# Mutations in a minibinder against the ATP synthase epsilon chain

## The starting design

The starting design is an 89-residue helical minibinder modelled against an ATP synthase epsilon chain from the Patescibacteria group. All structures and binding effects described here are computed, not measured.

Target sequence: MASIHLKIITPRKIVIDEEATSVTVPTTEGEISILPRHVHLLTLLTEGIITIKKNASEDSLAIGGGYLETNGKELKILVSRAYHQDEIDEEQTKRAIEEAKKIISEGRDESARHEAASIIRRSLVDMKLLKKKRRHTSL

Starting binder: DIEELEKLRRKLRKSDDSSFSKESRKKIVKKLKKLLEEIVAKFPEISETFKEWFKRMLKAANNSDIFKALLIIALEFLLEFEREEEDDQ

Predicted structure:
Amino acid sequence: MASIHLKIITPRKIVIDEEATSVTVPTTEGEISILPRHVHLLTLLTEGIITIKKNASEDSLAIGGGYLETNGKELKILVSRAYHQDEIDEEQTKRAIEEAKKIISEGRDESARHEAASIIRRSLVDMKLLKKKRRHTSL
Amino acid sequence: DIEELEKLRRKLRKSDDSSFSKESRKKIVKKLKKLLEEIVAKFPEISETFKEWFKRMLKAANNSDIFKALLIIALEFLLEFEREEEDDQ
């Protein structure tokens, strides 16, 4: 029906350039949904998951923090990272979480603990994406 | 340089800047644009669209009540880009 032109970019590439019926984003104020004809909005994005609804499908991306601007016809999203579910290695992510937990539990260096906490936050977003939607083979 | 970017981010967070002057805002934005250019020289794969939108974000920060918050996010973009190169192991 109605659509908004969604473009999501990272420093390296355009990740999404499509028409969407709704886009749900994580903000510092909580999750919000952007629909076609949304009033003008500029806001900051947090680490989390973007959910993109299209007529027949739904996509999700794990993102880093970023910036969103929309006028209701176009939706521009600039994020530090963006990964589809297919791009996340579950076993590697689980190992990263476990290694970071060990660094935190050892309690030796606050700088190392701060970095390990960041790794855990990033990895938990990735694991959440892996559990959110099963992969489809639509052949 | 990651150390320089982290020091600037820490300094901005510690700054209880209830008000930045218009001149001070312009200086900070100019410094961040310079840092962007230095990073671009290191990483030729950076897209032109990112450069345009990053500069737009900095311009919005200069004219915004959330100046400090937008600058911290801009620094996090630059730091994340630097860290992605280190993950090339």
């Amino acid at each position: 029906m109605a659509s908004i032109h969604l473009k999501i970019i990272t420093p390296r590439k355009i990740v999404i350039d499509e028409e969407a019926t709704s886009v749900t984003v994580p903000t510092t104020e909580g999750e919000i949904s952007i629909l076609p004809r949304h009033v003008h909005l500029l806001t900051l994005l947090t680490e989390g998951i973007i959910t993109i609804k299209k007529n027949a499908s739904e996509d999700s991306l794990a993102i880093g923090g970023g910036y969103l601007e929309t006028n209701g016809k176009e939706l521009k999203i600039l994020v530090s990272r963006a990964y589809h579910q297919d791009e996340i290695d579950e076993e590697q992510t689980k190992r990263a979480i476990e290694e970071a937990k060990k660094i935190i539990s050892e309690g030796r260096d606050e700088s190392a603990r701060h970095e390990a906490a960041s790794i855990i936050r990033r990895s938990l977003v990735d694991m959440k994406l892996l559990k959110k939607k099963r992969r489809h083979t639509s052949l | 340089d990651i150390e320089e970017l982290e020091k600037l981010r820490r300094k901005l967070r510690k700054s209880d800047d209830s008000s930045f002057s218009k001149e001070s805002r312009k200086k900070i934005v100019k410094k961040l644009k310079k840092l962007l250019e230095e990073i671009v020289a290191k990483f030729p794969e950076i897209s032109e669209t990112f450069k345009e939108w990053f500069k737009r974000m900095l311009k919005a920060a200069n004219n915004s009540d959330i100046f400090k918050a937008l600058l911290i996010i801009a620094l996090e973009f630059l730091l994340e880009f630097e860290r992605e190169e280190e993950d090339d192991q």

The binder lays its third and fourth helices across the target's strands. Binder Phe50, Trp53, Leu70, Ile73 and Phe77 cover a largely nonpolar surface that includes target Ile9, Pro11, Leu44, Gly66 and Leu78. Around it, salt bridges reach target Arg12, Glu69 and Arg122. Each mutant is built on, and compared with, the current lead, initially this design.

## Phe50Met

Binder Phe50, in helix 3, rests against target Pro11 and Leu78. Predicted affinity following Phe50Met turns out lower. The mutant has no reliable pose, suggesting that flexible methionine cannot replace the broad ring against these nonpolar residues.

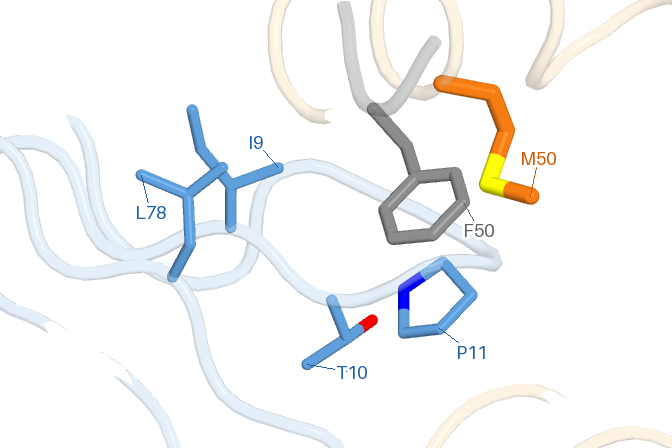
Phe50Met near target Ile9, Thr10, Pro11 and Leu78, with the old side chain gray, the new one orange and target residues blue. These views use one predicted model apiece and draw its polar contacts as dashes; the text goes by what most predictions agree on, which may be fewer bonds.

## Phe50Ser/Ile73Val/Phe77Leu/Glu80Arg

Besides binder Phe50, these mutations replace helix 4 residues Ile73 (on target Leu44 and Gly66), Phe77 (on target Gly66 and Leu78 through Ser80) and Glu80 (paired with target Arg122). Predicted affinity for the target is reduced. No dependable pose emerges. Smaller nonpolar contacts and a reversed charge are both plausible causes, but cannot be separated.

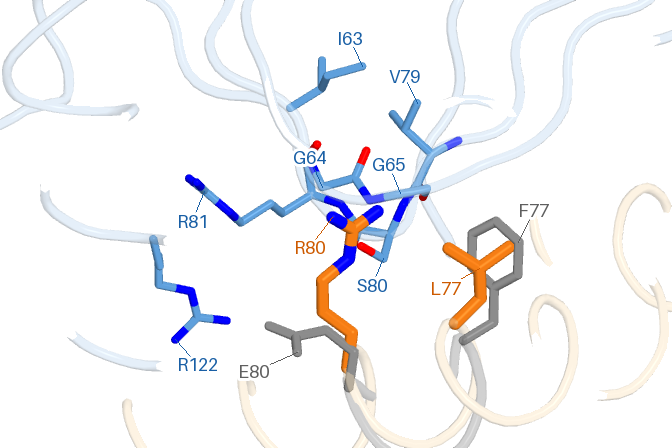
Phe77Leu and Glu80Arg, laid onto the earlier pose, near target Val79, Ser80, Arg81 and Arg122.

## Asp87Glu

Binder Asp87, late in helix 4, makes no lasting target contact. Asp87Glu appears to have little effect on predicted binding. The glutamate keeps the charge and also stays off the interface. The starting design remains the lead.

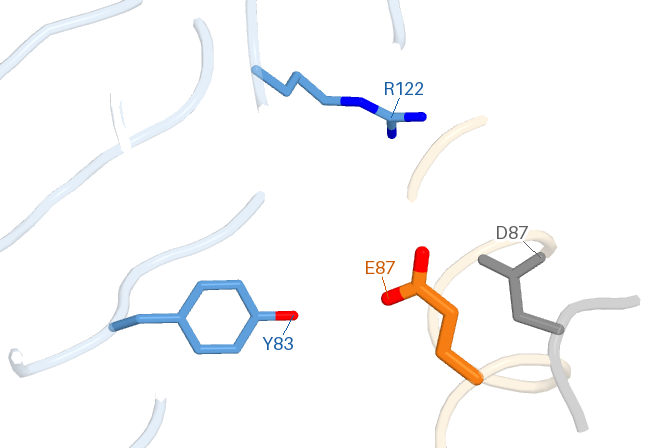
Asp87Glu with target Tyr83 and Arg122.

## Phe77Met

Binder Phe77 lies over target Gly66, Leu78, Val79 and Ser80. Computed affinity following Phe77Met turns out higher, and the mutant becomes the lead.

Methionine covers the same residues. Binder Glu80 gains a hydrogen bond to target Ser80 and contact with target Arg81. Binder Arg9 pairs with target Glu115, while binder Glu45 loses its salt bridge to target Arg12. A slimmer, flexible side chain may let helix 4 settle better on this flat patch.

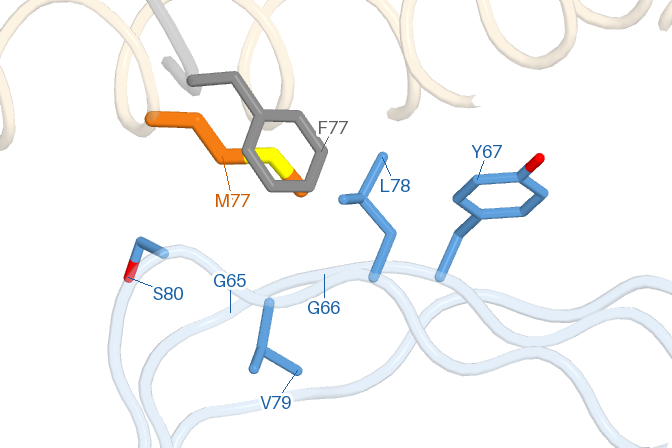
Phe77Met beside target Gly66, Leu78, Val79 and Ser80.

## Trp53Glu

In the current lead, binder Trp53 of helix 3 touches target Lys7, Ile9, Lys76 and Leu78. After Trp53Glu, predicted affinity is improved, and the mutation is carried forward.

Glutamate still reaches target Ile9 and Leu78 and forms a salt bridge with target Lys76, so it probably suits this partly charged edge better. Binder Thr49, Phe54 and Glu84 gain contacts with target Ile14, Leu78 and Arg122, respectively. The binder's Arg9 salt bridge and its Ile66 contact with target Leu44 are lost.

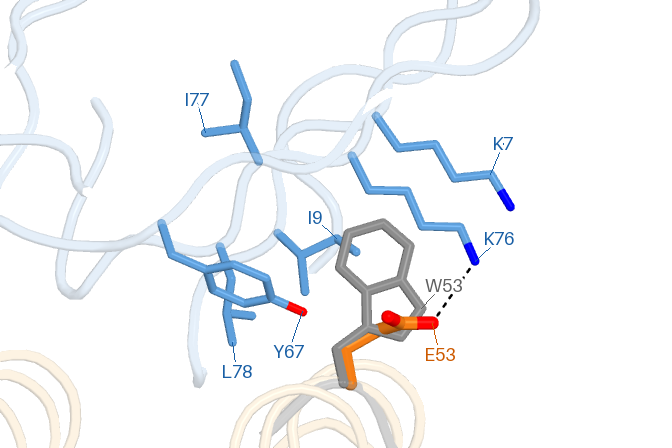
Trp53Glu among target Lys7, Ile9, Lys76 and Leu78.

## Leu32Met/Ala69Asn/Arg83Lys/Asp88Lys

Binder Leu32 and Arg83 have no steady target contacts, Ala69 grazes target Leu44, and Asp88 pairs with target Arg12. The combination appears to improve binding in the model and becomes the lead.

Binder Asn69 now sits against target Leu44, Ile46 reaches target Pro11, and Glu84 pairs with target Arg12, while Met32 and Lys83 stay clear. The added contacts may outweigh placing binder Lys88 near the like-charged target Arg12, but no single mutation can be credited.

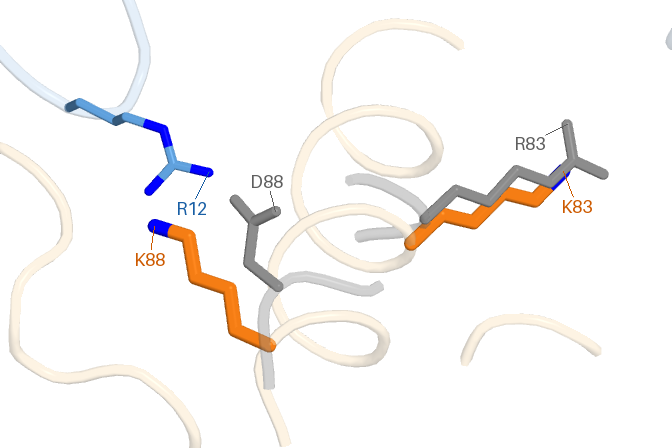
Asp88Lys and Arg83Lys with target Arg12.

## Ser47Tyr

Binder Ser47, in the loop before helix 3, touches target Arg12 and makes a backbone hydrogen bond with target Pro11. Predicted affinity following Ser47Tyr turns out far lower.

Tyrosine keeps both interactions and adds target Lys13 and Ile14. However, binder Ile46, Thr49 and Glu53 lose contact with target Pro11, Ile14 and Ile9, respectively. The ring may push its neighbors off the surface.

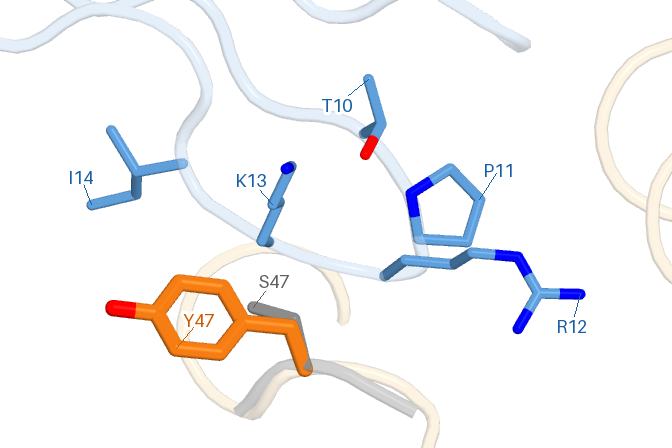
Ser47Tyr beside target Thr10 through Ile14.

## Ser15Leu/Lys42Ser/Ser47Phe/Glu53Leu

Binder Ser15 and Lys42 lie off the interface, Ser47 holds the target's Pro11 loop, and Glu53 pairs with target Lys76. Computed affinity after these mutations is sharply reduced.

The pose shifts. Binder Phe47 touches target Pro11 without the backbone hydrogen bond, and Leu53 moves toward target Leu42, Tyr67 and Glu69. The new packing apparently fails to make up for the lost polar anchors.

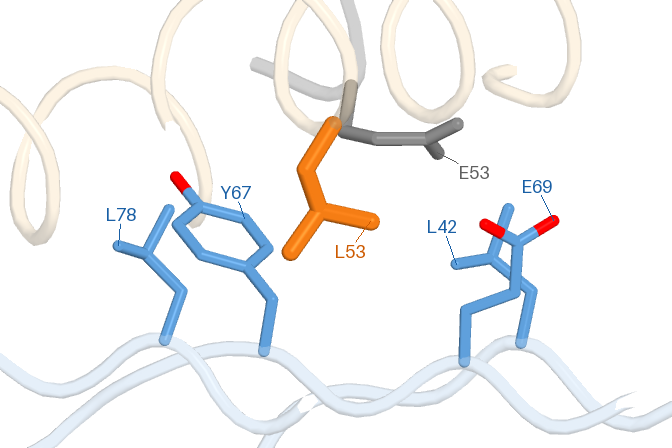
Glu53Leu near target Leu42, Tyr67, Glu69 and Leu78, with the old binder laid onto the new pose.

## Thr49Glu

Binder Thr49, early in helix 3, contacts target Ile9 and Ile14. Thr49Glu appears to leave predicted binding about the same, and is not retained. Glutamate keeps these contacts and pairs with target Lys7, while binder Glu53 loses a hydrogen bond to the backbone of target Tyr67. An exposed salt bridge may add little because it competes with water.

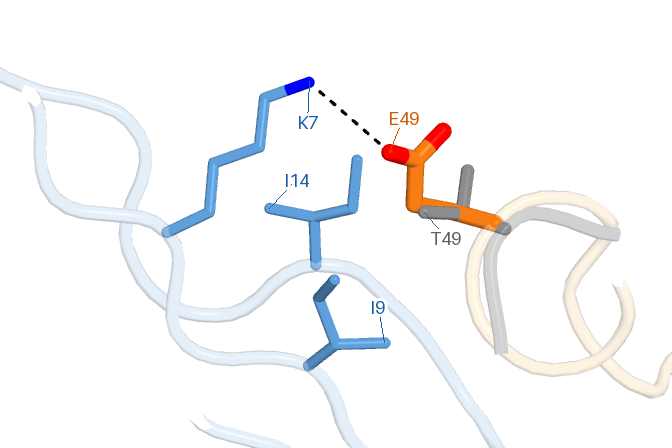
Thr49Glu with target Lys7, Ile9 and Ile14.

## Ser64Glu

Binder Ser64 sits in the loop before helix 4, without steady target contact. Modelled affinity following Ser64Glu turns out much lower. Glutamate makes no contact either. The hydrogen bond between binder Glu53 and target Tyr67 disappears, but Thr49Glu tolerates that loss, so the contacts do not explain this result.

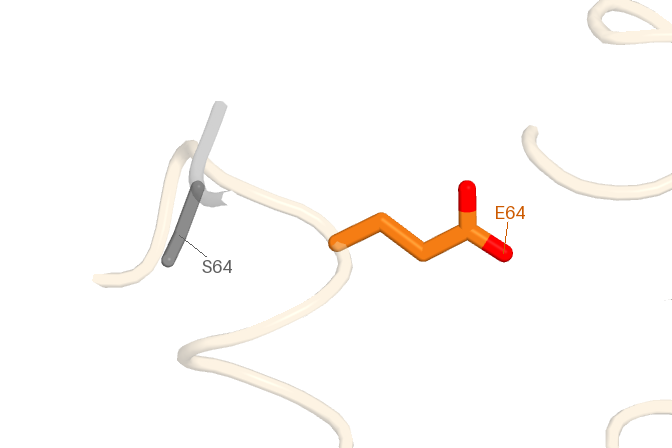
Ser64Glu, with the old binder laid onto the new pose and no target residue close enough to draw.

## Phe54Glu/Ser64Asn/Asn69Thr/Glu85Leu

Binder Phe54 contacts target Leu78, Ser64 is off the interface, Asn69 meets target Leu44, and Glu85 pairs with target Arg12. Predicted affinity after this set is greatly reduced.

Binder Thr69 keeps its contact, but Glu54 only skims target Tyr67 and Leu78, and Leu85 gives up the salt bridge. Either loss could contribute, as could the change at binder position 64.

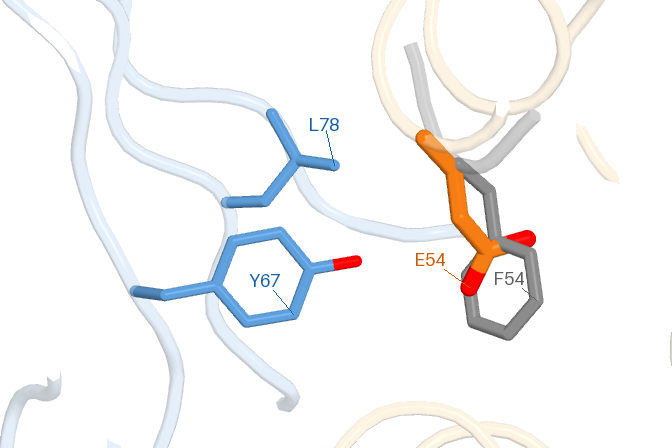
Phe54Glu beside target Tyr67 and Leu78.

## Ile66Met

Binder Ile66, in the loop before helix 4, touches target Leu44 in the current lead. Ile66Met appears to make little difference to predicted binding, and is not kept. Methionine also reaches target Leu42, and binder Glu80 pairs with target Arg122, while binder Glu53 loses its hydrogen bond to target Tyr67. Either nonpolar side chain seems adequate here.

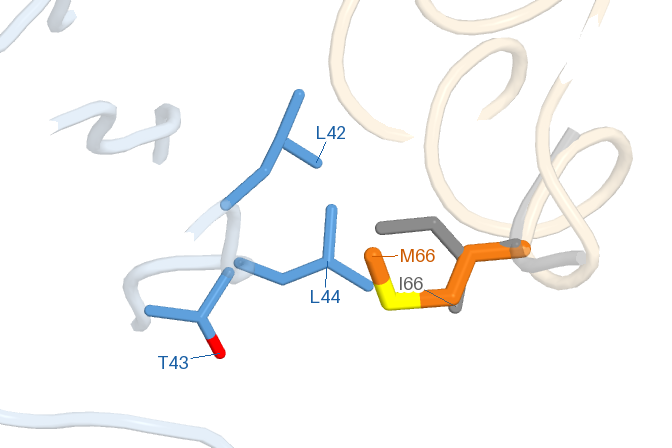
Ile66Met next to target Leu42, Thr43 and Leu44.

## Glu53Asp/Arg56Ala/Leu70Ile/Glu80Ile

Binder Glu53, Arg56 and Glu80 form salt bridges with target Lys76, Glu69 and Arg81, respectively, and Leu70 covers target Leu42 and Leu44. Predicted affinity following these mutations turns out far lower. The mutant cannot be placed with confidence. Shortening one charged side chain and removing the other charges may dismantle the interface's polar rim.

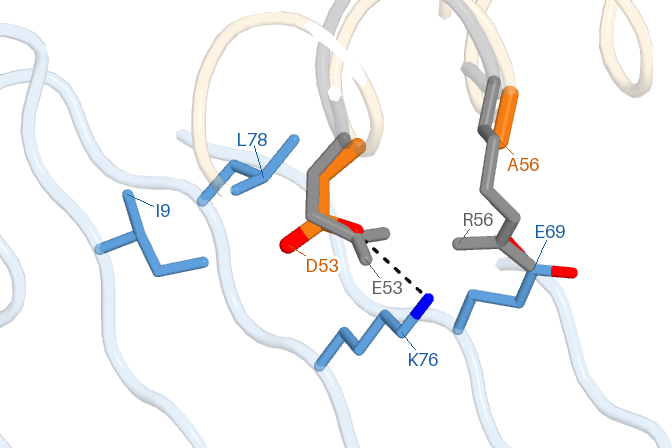
Glu53Asp and Arg56Ala near target Ile9, Glu69, Lys76 and Leu78.

## Ser24Glu/Ser47Phe/Thr49Glu/Leu70Ile

Binder Ser24 is off the interface, Ser47 meets target Pro11 and Arg12, Thr49 touches target Ile9 and Ile14, and Leu70 covers target Leu42 and Leu44. Computed affinity for the target is reduced.

Binder Phe47 keeps the backbone hydrogen bond and extends to target Lys13 and Ile14. Binder Glu49 pairs with target Lys7 but leaves Ile14, and binder Ile70 trades target Leu42 for Tyr67. Since Thr49Glu alone is neutral and Ser47Tyr alone unfavorable, the ring is a likely contributor, though it is not isolated.

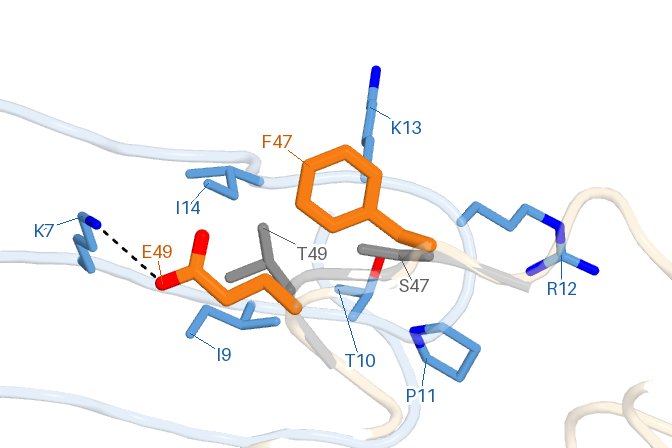
Ser47Phe and Thr49Glu along target Lys7 and Ile9 through Ile14.

## Ile46Lys/Glu53Lys/Phe54Gln/Leu70Tyr

Binder Ile46, Phe54 and Leu70 make nonpolar contacts with target Pro11, Leu78 and the Leu42/Leu44 patch, respectively, while Glu53 pairs with target Lys76. The combination appears to impair predicted binding severely. No credible pose results. Binder Lys53 would face a like charge, and the other replacements bring polar groups onto nonpolar surfaces.

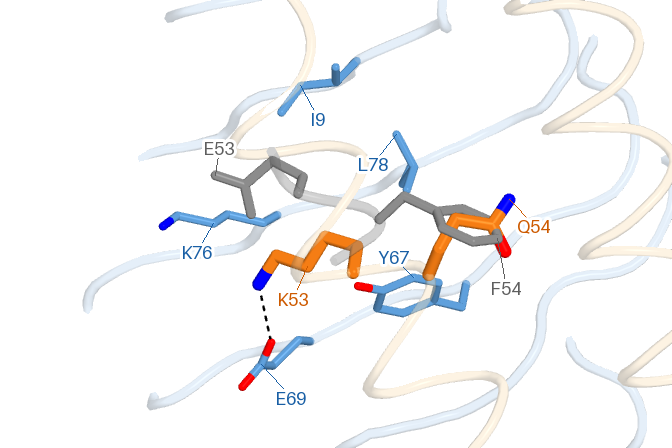
Glu53Lys and Phe54Gln near target Ile9, Tyr67, Glu69, Lys76 and Leu78.

## Ile46Arg/Glu80Ala/Glu84Asp/Glu85Asn

Binder Ile46 touches target Pro11, while Glu80, Glu84 and Glu85 together engage target Arg12, Ser80, Arg81 and Arg122. Modelled affinity following these mutations turns out much lower.

Binder Arg46 only brushes target Arg12, and Ala80 scarcely reaches target Ser80. Binder Asp84 still pairs with target Arg12 but not Arg122, and binder Asn85 offers Arg12 only a hydrogen bond. Less negative charge and shorter reach probably match this arginine-rich region poorly.

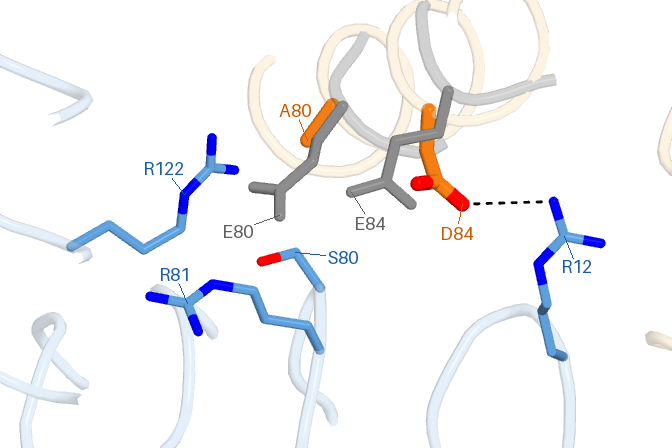
Glu80Ala and Glu84Asp with target Arg12, Ser80, Arg81 and Arg122.

## The final design and what the predictions favor

The best design carries Leu32Met/Trp53Glu/Ala69Asn/Phe77Met/Arg83Lys/Asp88Lys. Its interface is confidently modelled, and its predicted binding is far better than the starting design's.

Final binder: DIEELEKLRRKLRKSDDSSFSKESRKKIVKKMKKLLEEIVAKFPEISETFKEEFKRMLKAANNSDIFKNLLIIALEMLLEFEKEEEDKQ

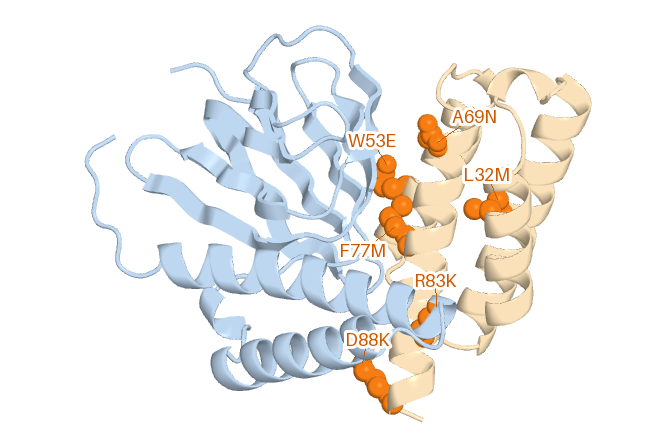
The final complex, with the target pale blue, the binder pale orange and side chains that differ from the start as orange spheres.

The predictions favor a nonpolar center with a charge-matched rim. On the binder, single mutants support phenylalanine at 50 against target Pro11 and Leu78, methionine at 77 over target Gly66, glutamate at 53 beside target Lys76, and serine at 47 and 64. Combined mutants suggest, less firmly, keeping binder positions 46, 54, 70 and 73 nonpolar, Arg56 opposite target Glu69, and glutamates at 80, 84 and 85 facing the target's arginines.

Binder positions 49, 66 and 87 tolerate the substitutions tried. The predictions disfavor an aromatic ring at binder position 47, loss of the ring at 50, glutamate at 64, and combinations that strip the rim's salt bridges. Extra contacts alone do not ensure better predicted binding.